The target was the KH-like domain of the GTPase Der from Coxiella burnetii. Its binding site lay on a mostly helical surface, with a few loop residues also taking part. The binder was a nanobody (VHH) of 118 residues.

Target sequence: QELTTGQLTRALEKAVAEHEPPLVKGRRIRLRYAHLGARHPLTIVVHGKQTKSLPQSYSRYLANYFRKTFNFIGVPVHIKLKTDP

Starting binder sequence: ELQLVESGGGLVQAGGSLTVSCAASGFTVSDYLMHWSRQAPGKERELVATINFLGIINYADTVKGRFTISRDNAKNTLYLQMNSLKPEDTAMYYCARYSFARDELDYWGQGTQVTVSG

Modelled complex:
């Protein structure tokens, strides 16, 4: 399966719409877009605001979302978070 | 009200074909990861096929090459075309919607029975 920034970002947008990140200590976390970071191990980079506050449980939710959306059966999916400037 | 209504099941001879349908209301099937699953008496429910909002499809190994999942977005309906049917395919067939938030199927119908003889 080809992994484009467009497809990954669409999946991220759907994931957030279904289950928004929680507020953490009153802070709003905004996830803006995603792209492929590496293939071995499979790493998806997610950019946004306040991403350092994102709970690990939400990162696991995102990893599961990408894994099932793109059929990464038996492949661990790593999420790397980046905060936009 | 969310509803999934399966139909099209029946009795079919081994080697035959059958299409089952799932009409959805209360949500748009093309927005979700949709499942066909089946359960034979005395056995655990098993995944048969999935289709997601990108149109990416997955099949269980036991049905790959014989079954085809599809959808008609205008009718908000999910289909499973089953070819080369075997007695082992006899089961109640369910369509279901997957919830990523709960990591589980959150809605499914009452199912439609498919019985393969011979």
């Amino acid at each position: 399966q080809e992994l484009t920034t467009g497809q990954l970002t669409r999946a991220l947008e759907k994931a957030v719409a279904e289950h928004e990140p929680p507020l953490v200590k009153g802070r709003r976390i905004r996830l803006r877009y995603a792209h492929l970071g590496a293939r071995h191990p499979l790493t998806i980079v997610v950019h946004g605001k306040q991403t350092k506050s994102l709970p690990q449980s939400y990162s696991r939710y995102l990893a599961n979302y990408f894994r099932k959306t793109f059929n990464f059966i038996g492949v661990p999916v790593h999420i790397k978070l980046k905060t936009d400037p | 009200e969310l509803q999934l209504v399966e139909s099209g099941g029946g009795l079919v001879q081994a080697g035959g074909s059958l299409t089952v349908s799932c009409a959805a209301s209360g949500f748009t099937v093309s927005d979700y990861l949709m499942h066909w699953s089946r359960q034979a008496p005395g056995k655990e429910r098993e995944l048969v096929a999935t289709i997601n909002f990108l149109g990416i499809i997955n099949y269980a190994d036991t049905v790959k090459g014989r079954f085809t999942i599809s959808r008609d977005n205008a009718k908000n309906t999910l289909y499973l075309q089953m070819n080369s049917l075997k007695p082992e395919d006899t089961a109640m067939y369910y369509c279901a919607r997957y919830s990523f938030a709960r990591d589980e199927l959150d809605y499914w119908g009452q199912g439609t029975q498919v019985t393969v003889s011979g």

Residues are numbered sequentially along each chain, not by an antibody scheme. The site comprised target Q7, R10, A11, K14, E18, Y61, Y65, K68, T69 and F70 in helices, and Q1, H19 and N71 in loops. All substitutions were in the binder, each made on the best design so far. Every structure and binding outcome here was computed rather than measured.

## Design 1: F100I

F100I replaced a CDR3 phenylalanine that lay against target Y65 and K68 and hydrogen-bonded to target E18 through its backbone. The substitution merited attention because it improved predicted binding, and it was carried forward. I100 kept the same contacts, while binder L54 gained contacts with target Q7, R10 and T69. The smaller side chain may have let CDR2 settle closer.

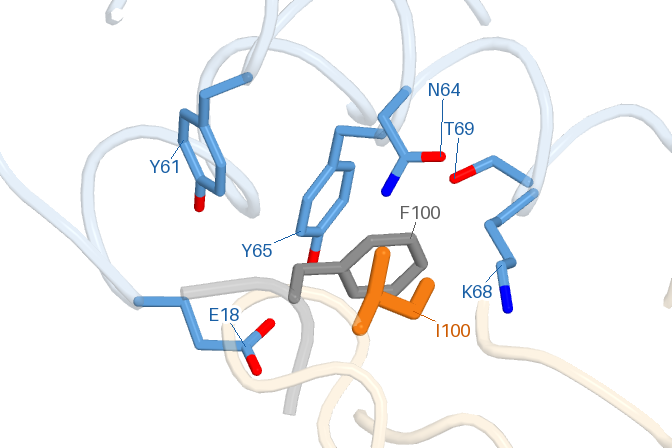
F100I is shown with the old side chain in gray, the new one in orange and target residues, including E18, Y65 and K68, in blue. Here and below, any dashes link polar atoms that lie close in one sampled model; the text goes by what most predictions agree on, which may be fewer bonds.

## Design 2: I56Y

I56Y enlarged a CDR2 residue that touched target Q1 and F70. Against the best design so far, the variant lost in predicted binding, so I56 stayed. Y56 still met F70 but no longer Q1, suggesting that a compact aliphatic group fitted here better than a long aromatic one.

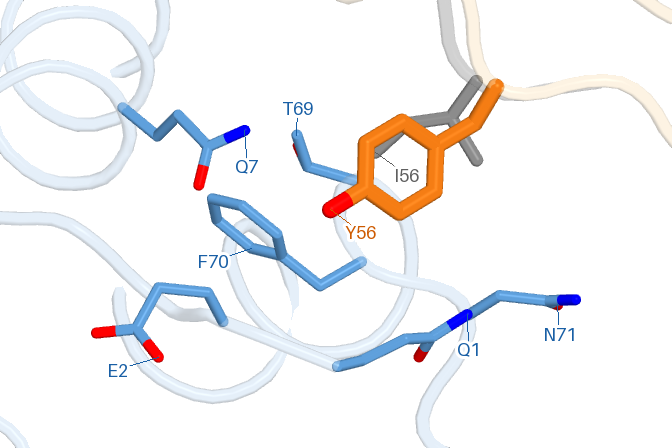
I56Y is shown beside target Q1, F70 and N71.

## Design 3: N52Y

N52Y replaced a CDR2 asparagine that hydrogen-bonded to the backbone of target T69. The variant showed greatly reduced predicted binding and was set aside. It could not be placed reliably on the target, so its contacts were unknown. The ring was plausibly too bulky for a position so near the target backbone.

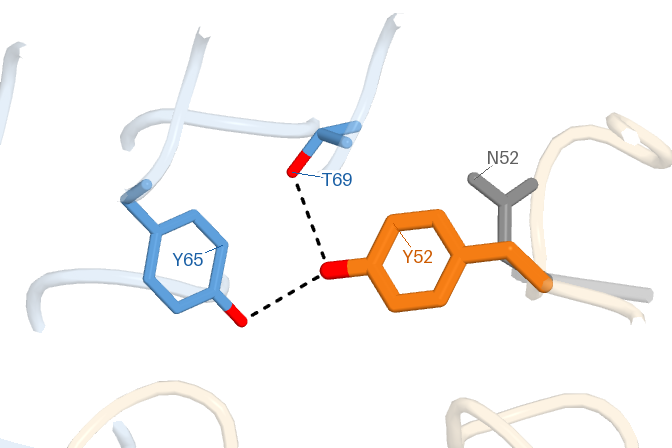
N52Y is shown with target Y65 and T69.

## Design 4: F53I and L54K

F53I and L54K changed adjacent CDR2 residues. F53 had rested on target R10, A11, K14, Y65 and T69, and L54 on target Q7, R10, T69 and F70. Given both substitutions, the variant was expected to bind far less well than the best design so far, and neither was kept. No dependable binding arrangement emerged. Losing the ring or adding a positive charge near R10 could each have been responsible.

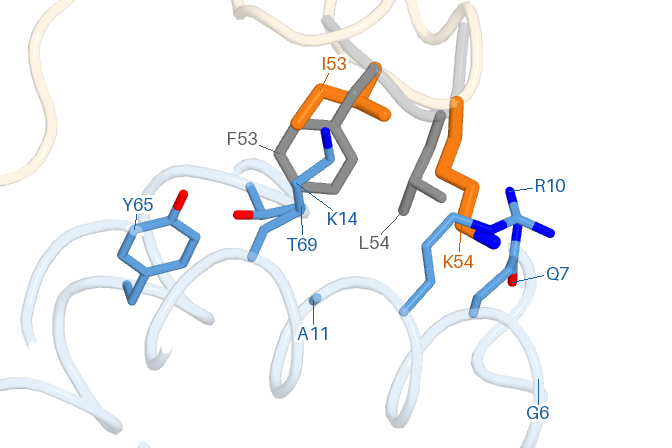
F53I and L54K are shown laid onto the earlier design's pose, near target Q7, R10, K14 and Y65.

## Design 5: A101K

A101K lengthened a CDR3 alanine that touched target E18 and Y61 and made a backbone hydrogen bond to E18. The substitution was of interest because it impaired predicted binding, and it was dropped. K101 contacted target H19 and Y61, but both its backbone and binder S99 lost their bonds to E18. The lysine formed no salt bridge, and its bulk probably displaced the loop.

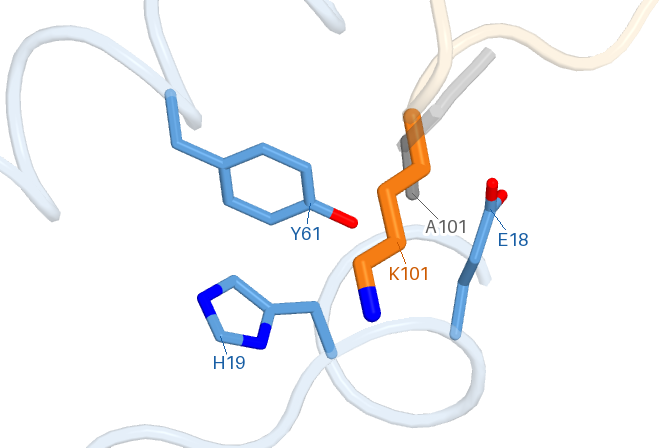
A101K is shown with target E18, H19 and Y61.

## Design 6: A101I

A101I placed a branched hydrophobic group where the same alanine met target E18 and Y61. In predicted binding, the advantage went to the best design so far, which retained A101. Like lysine, I101 touched target H19 and Y61 and cost the same hydrogen bonds to E18. This pointed to size rather than charge as the difficulty.

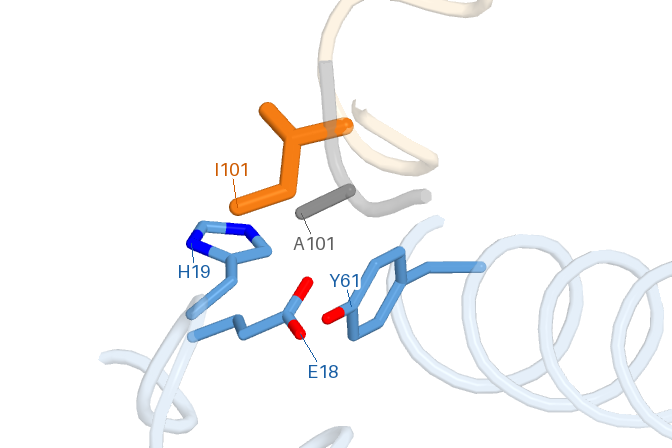
A101I is shown with target E18, H19 and Y61.

## Design 7: S99R

S99R replaced a CDR3 serine that hydrogen-bonded to target E18. The variant showed improved predicted binding and became the best design so far. R99 lay along E18 and formed a salt bridge with it. Pairing the acidic side chain with a positive charge apparently outweighed a lost contact between binder L54 and target T69.

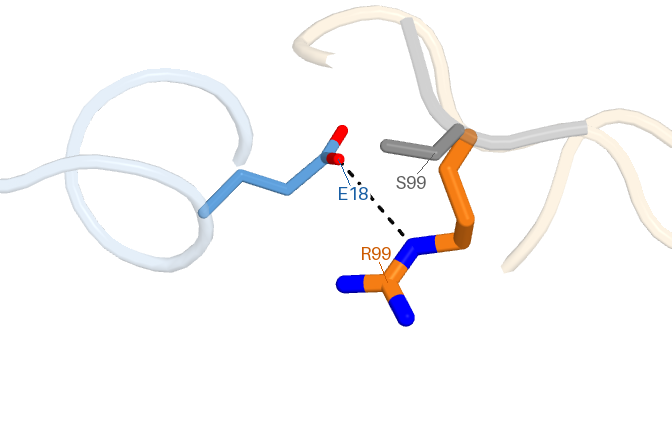
S99R is shown beside target E18.

## Design 8: N58H

N58H exchanged a CDR2 asparagine that hydrogen-bonded to target N71. With histidine, the variant was expected to bind about as well as the best design so far, and N58 was retained. H58 also bonded to N71, so either polar side chain seemed able to fill this role.

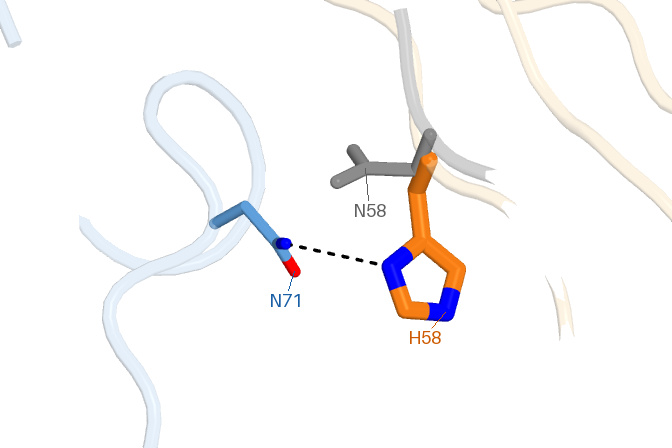
N58H is shown beside target N71.

## Design 9: Y98D

Y98D put an acid in place of a CDR3 tyrosine that hydrogen-bonded to target K68. The substitution was notable for weakening predicted binding, and it was not kept. D98 formed a salt bridge with K68, and binder A101 and D103 gained packing against target Y65 and K68, respectively. However, binder N58 lost its bond to target N71. The charge pair may have been too little compensation for that bond and the ring.

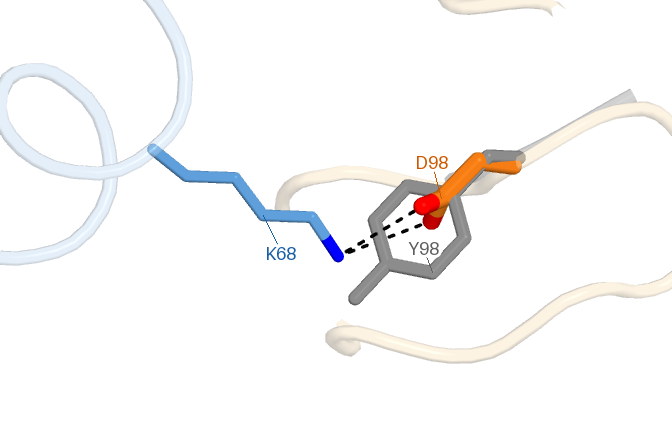
Y98D is shown beside target K68.

## Design 10: F53Q

F53Q removed the CDR2 ring that spanned target R10, A11, K14, Y65 and T69. The computed comparison strongly favored the best design so far, so F53 stayed. Q53 touched K14 and hydrogen-bonded to Y65 and T69. Binder D31 lost its backbone bond to K14, and binder L54 traded target Q7 for T69. Polar bonds seemed a poor replacement for broad nonpolar packing.

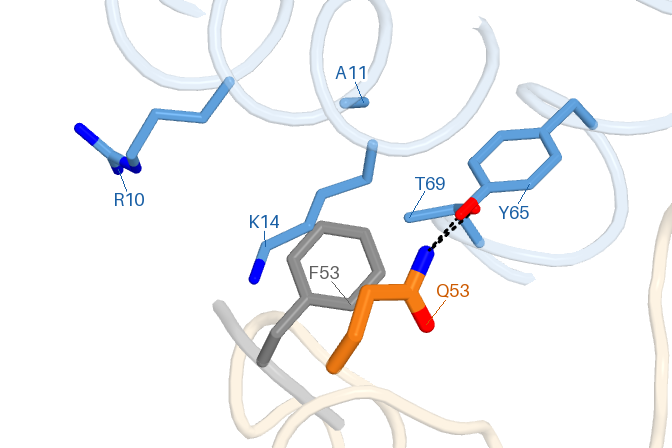
F53Q is shown among target R10, A11, K14, Y65 and T69.

## Design 11: D103G and L105V

D103G and L105V altered CDR3, where D103 had formed a salt bridge with target K68 and L105 had made no persistent contact. The variant showed stronger predicted binding, and both substitutions were carried forward. Neither new residue engaged the target steadily, but binder L33 now rested against K68. The loop may have rearranged around that lysine, although the effects of the two substitutions could not be separated.

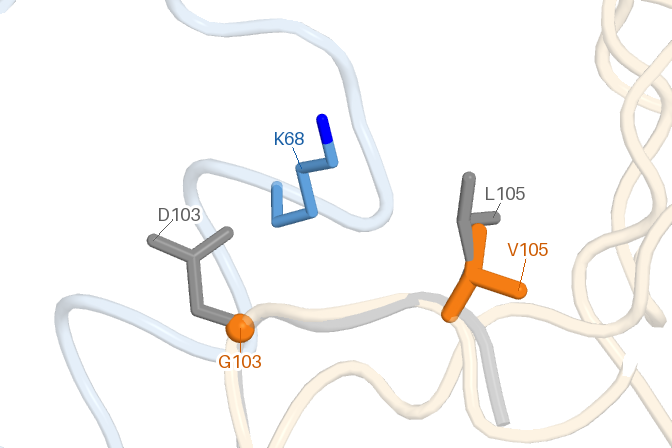
D103G and L105V are shown with target K68.

## Design 12: I100F and A101G

I100F and A101G changed two residues whose backbones bonded to target E18. I100 also packed against target Y65 and K68, and A101 against target E18 and Y61. Given this pair, predicted binding fell far short of the best design so far, and both were discarded. The backbone bonds survived and F100 also reached target T69, but G101 lacked the alanine's packing, and binder L33 and Y98 left K68. The larger ring, the more flexible glycine or both may have unsettled the loop.

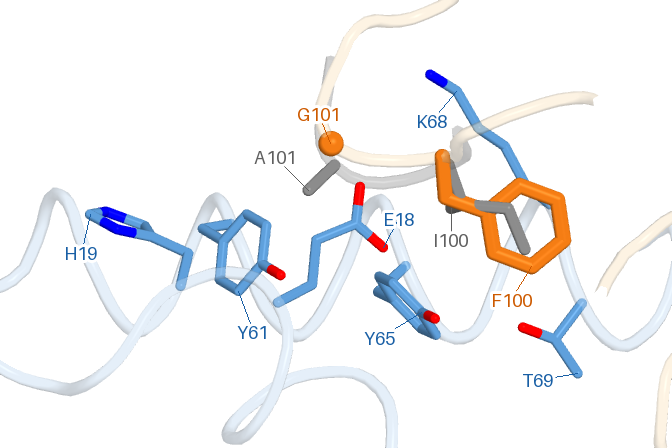
I100F and A101G are shown with target E18, Y61, Y65, K68 and T69.

## Design 13: I100L

I100L introduced an isomer of the isoleucine that met target E18, Y65 and K68. The substitution was informative because it impaired predicted binding, and I100 was retained. L100 still touched Y65 and K68 but lost the backbone bond to E18, while binder L33 and Y98 lost contact with K68. Isoleucine branches closer to the backbone, which may have helped hold the loop in shape.

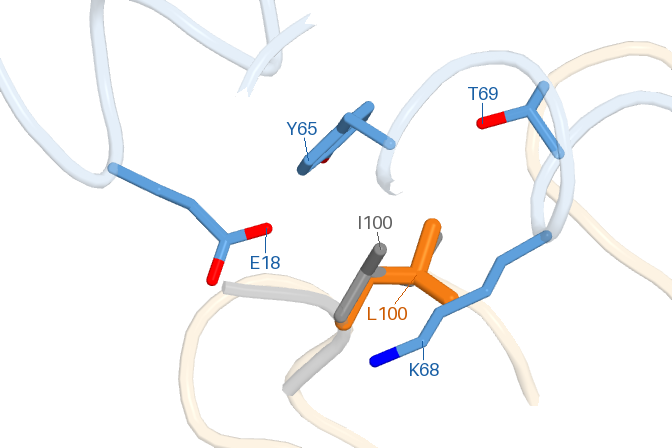
I100L is shown with target E18, Y65 and K68.

## Design 14: N52S

N52S shortened the CDR2 residue that bonded to the backbone of target T69. The best design so far held the advantage in predicted binding and remained unchanged. S52 only grazed T69, which binder L54 now contacted. Serine was probably too short to make the bond, although that loss need not have caused the decline.

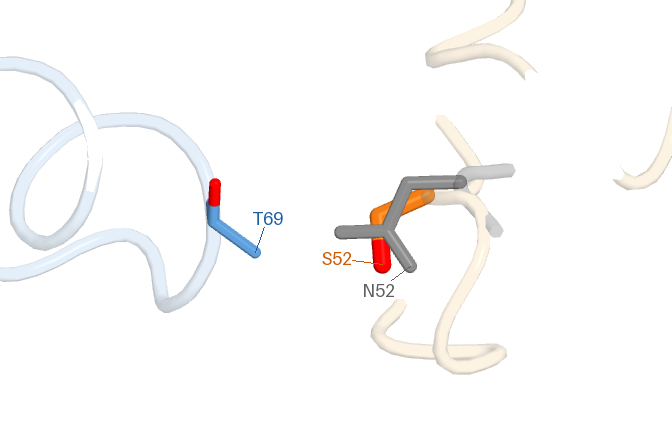
N52S is shown beside target T69.

## Design 15: L54N and Y98Q

L54N and Y98Q introduced amides where L54 had covered target Q7, R10 and F70 and Y98 had leaned on target K68. The variant showed much weaker predicted binding and was rejected. N54 kept only Q7, and Q98 made no lasting contact. Binder A101 and R102 gained backbone bonds to target K68 and E18, respectively, but binder R99 lost its salt bridge and L33 its packing. Reduced nonpolar contact at either position could have contributed.

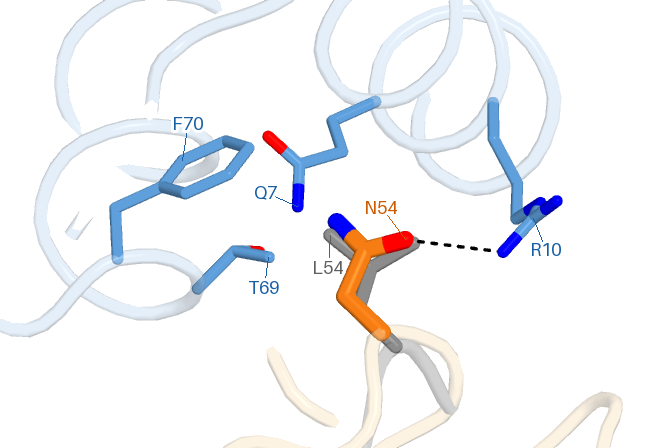
L54N is shown with target Q7, R10, T69 and F70.

## Design 16: L33F and R99S

L33F enlarged the CDR1 leucine on target K68, and R99S removed the arginine paired with target E18. With both, the variant was expected to bind less well than the best design so far, and neither was adopted. F33 scarcely reached K68, and S99 made a hydrogen bond in place of the salt bridge. Binder Y98 left K68, and binder A101 lost its backbone bond to E18. The result agreed with the earlier benefit of arginine, although F33 may have shared responsibility.

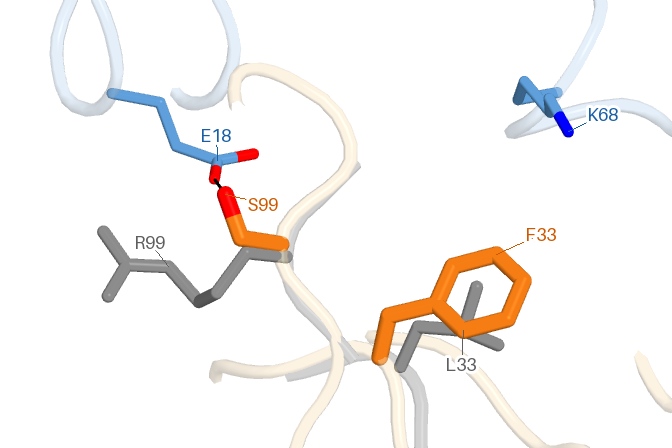
L33F and R99S are shown with target E18 and K68.

## Design 17: A101V

A101V added two methyl groups to the alanine that sat against target E18 and Y61. The substitution deserved note because it sharply impaired predicted binding, and it was dropped. V101 touched both residues but lost the backbone bond to E18. As with lysine and isoleucine, there seemed to be too little room for a larger side chain.

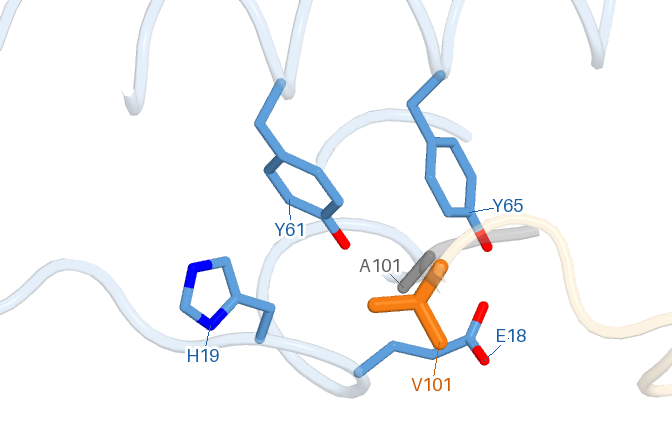
A101V is shown with target E18, H19, Y61 and Y65.

## Design 18: I100F and A101V

I100F and A101V enlarged the two residues that bonded to target E18 and together covered target Y61, Y65 and K68. Predicted binding favored the best design so far by a wide margin, and neither was kept. Both backbone bonds persisted and F100 additionally reached target Y61 and N64, while binder L33 lost K68. These contacts did not readily explain so large a decline, but valine alone had also been very costly, perhaps through crowding.

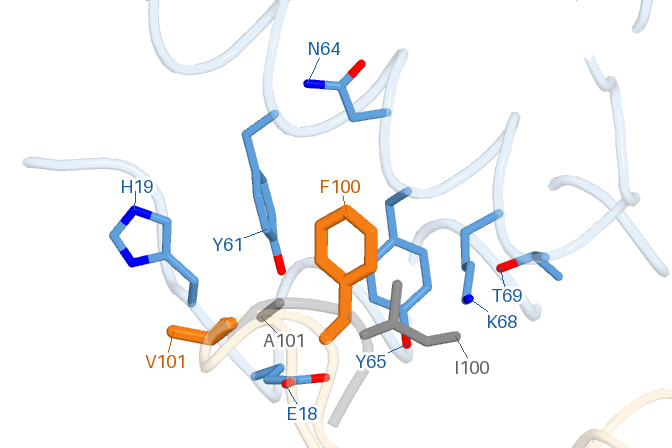
I100F and A101V are shown with target E18, Y61, N64, Y65 and K68.

## Design 19: N52G

N52G removed the side chain that bonded to the backbone of target T69. Given glycine, the variant was expected to roughly equal the best design so far in binding, and N52 stayed. G52 had no stable target contact, while binder L54 gained one with T69. The hydrogen bond therefore appeared dispensable, and the contacts did not explain why serine had fared worse than glycine.

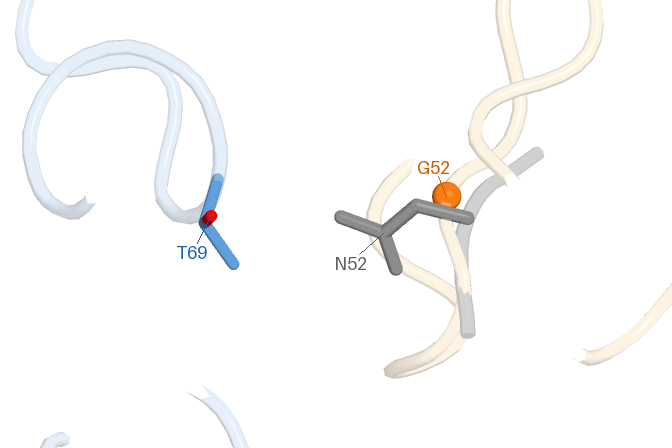
N52G is shown beside target T69.

## The overall best design

Design 11 was the best overall, carrying S99R, F100I, D103G and L105V. It was predicted to bind far better than the starting design, and its interface was modelled with confidence.

Final binder sequence: ELQLVESGGGLVQAGGSLTVSCAASGFTVSDYLMHWSRQAPGKERELVATINFLGIINYADTVKGRFTISRDNAKNTLYLQMNSLKPEDTAMYYCARYRIARGEVDYWGQGTQVTVSG

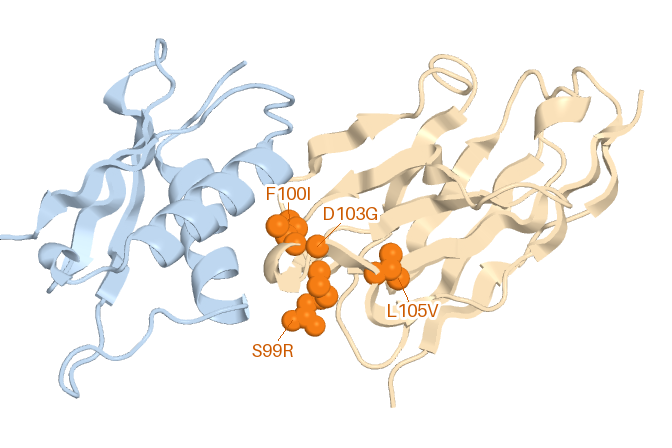
The final complex is shown with the target in pale blue, the binder in pale orange and side chains that differ from the start as orange spheres.

In CDR2, the predictions favored nonpolar packing: an aromatic F53 across target R10, A11, K14, Y65 and T69, with aliphatic L54 and I56 against target F70. Binder position 58 accepted asparagine or histidine as a partner for target N71, and position 52 accepted asparagine or glycine. In CDR1, D31 paired with target K14, although no alternative was tried.

In CDR3, the predictions favored engaging target E18 through a positive R99 and the backbones of a β-branched I100 and a small A101. Target K68 was best surrounded by binder L33, Y98 and I100, an arrangement that appeared when G103 and V105 were introduced together. The changes predicted to be worth avoiding were a side chain larger than alanine at binder position 101, leucine or phenylalanine at 100, aspartate at 98, glutamine at 53, tyrosine at 52 or 56, and serine at 52.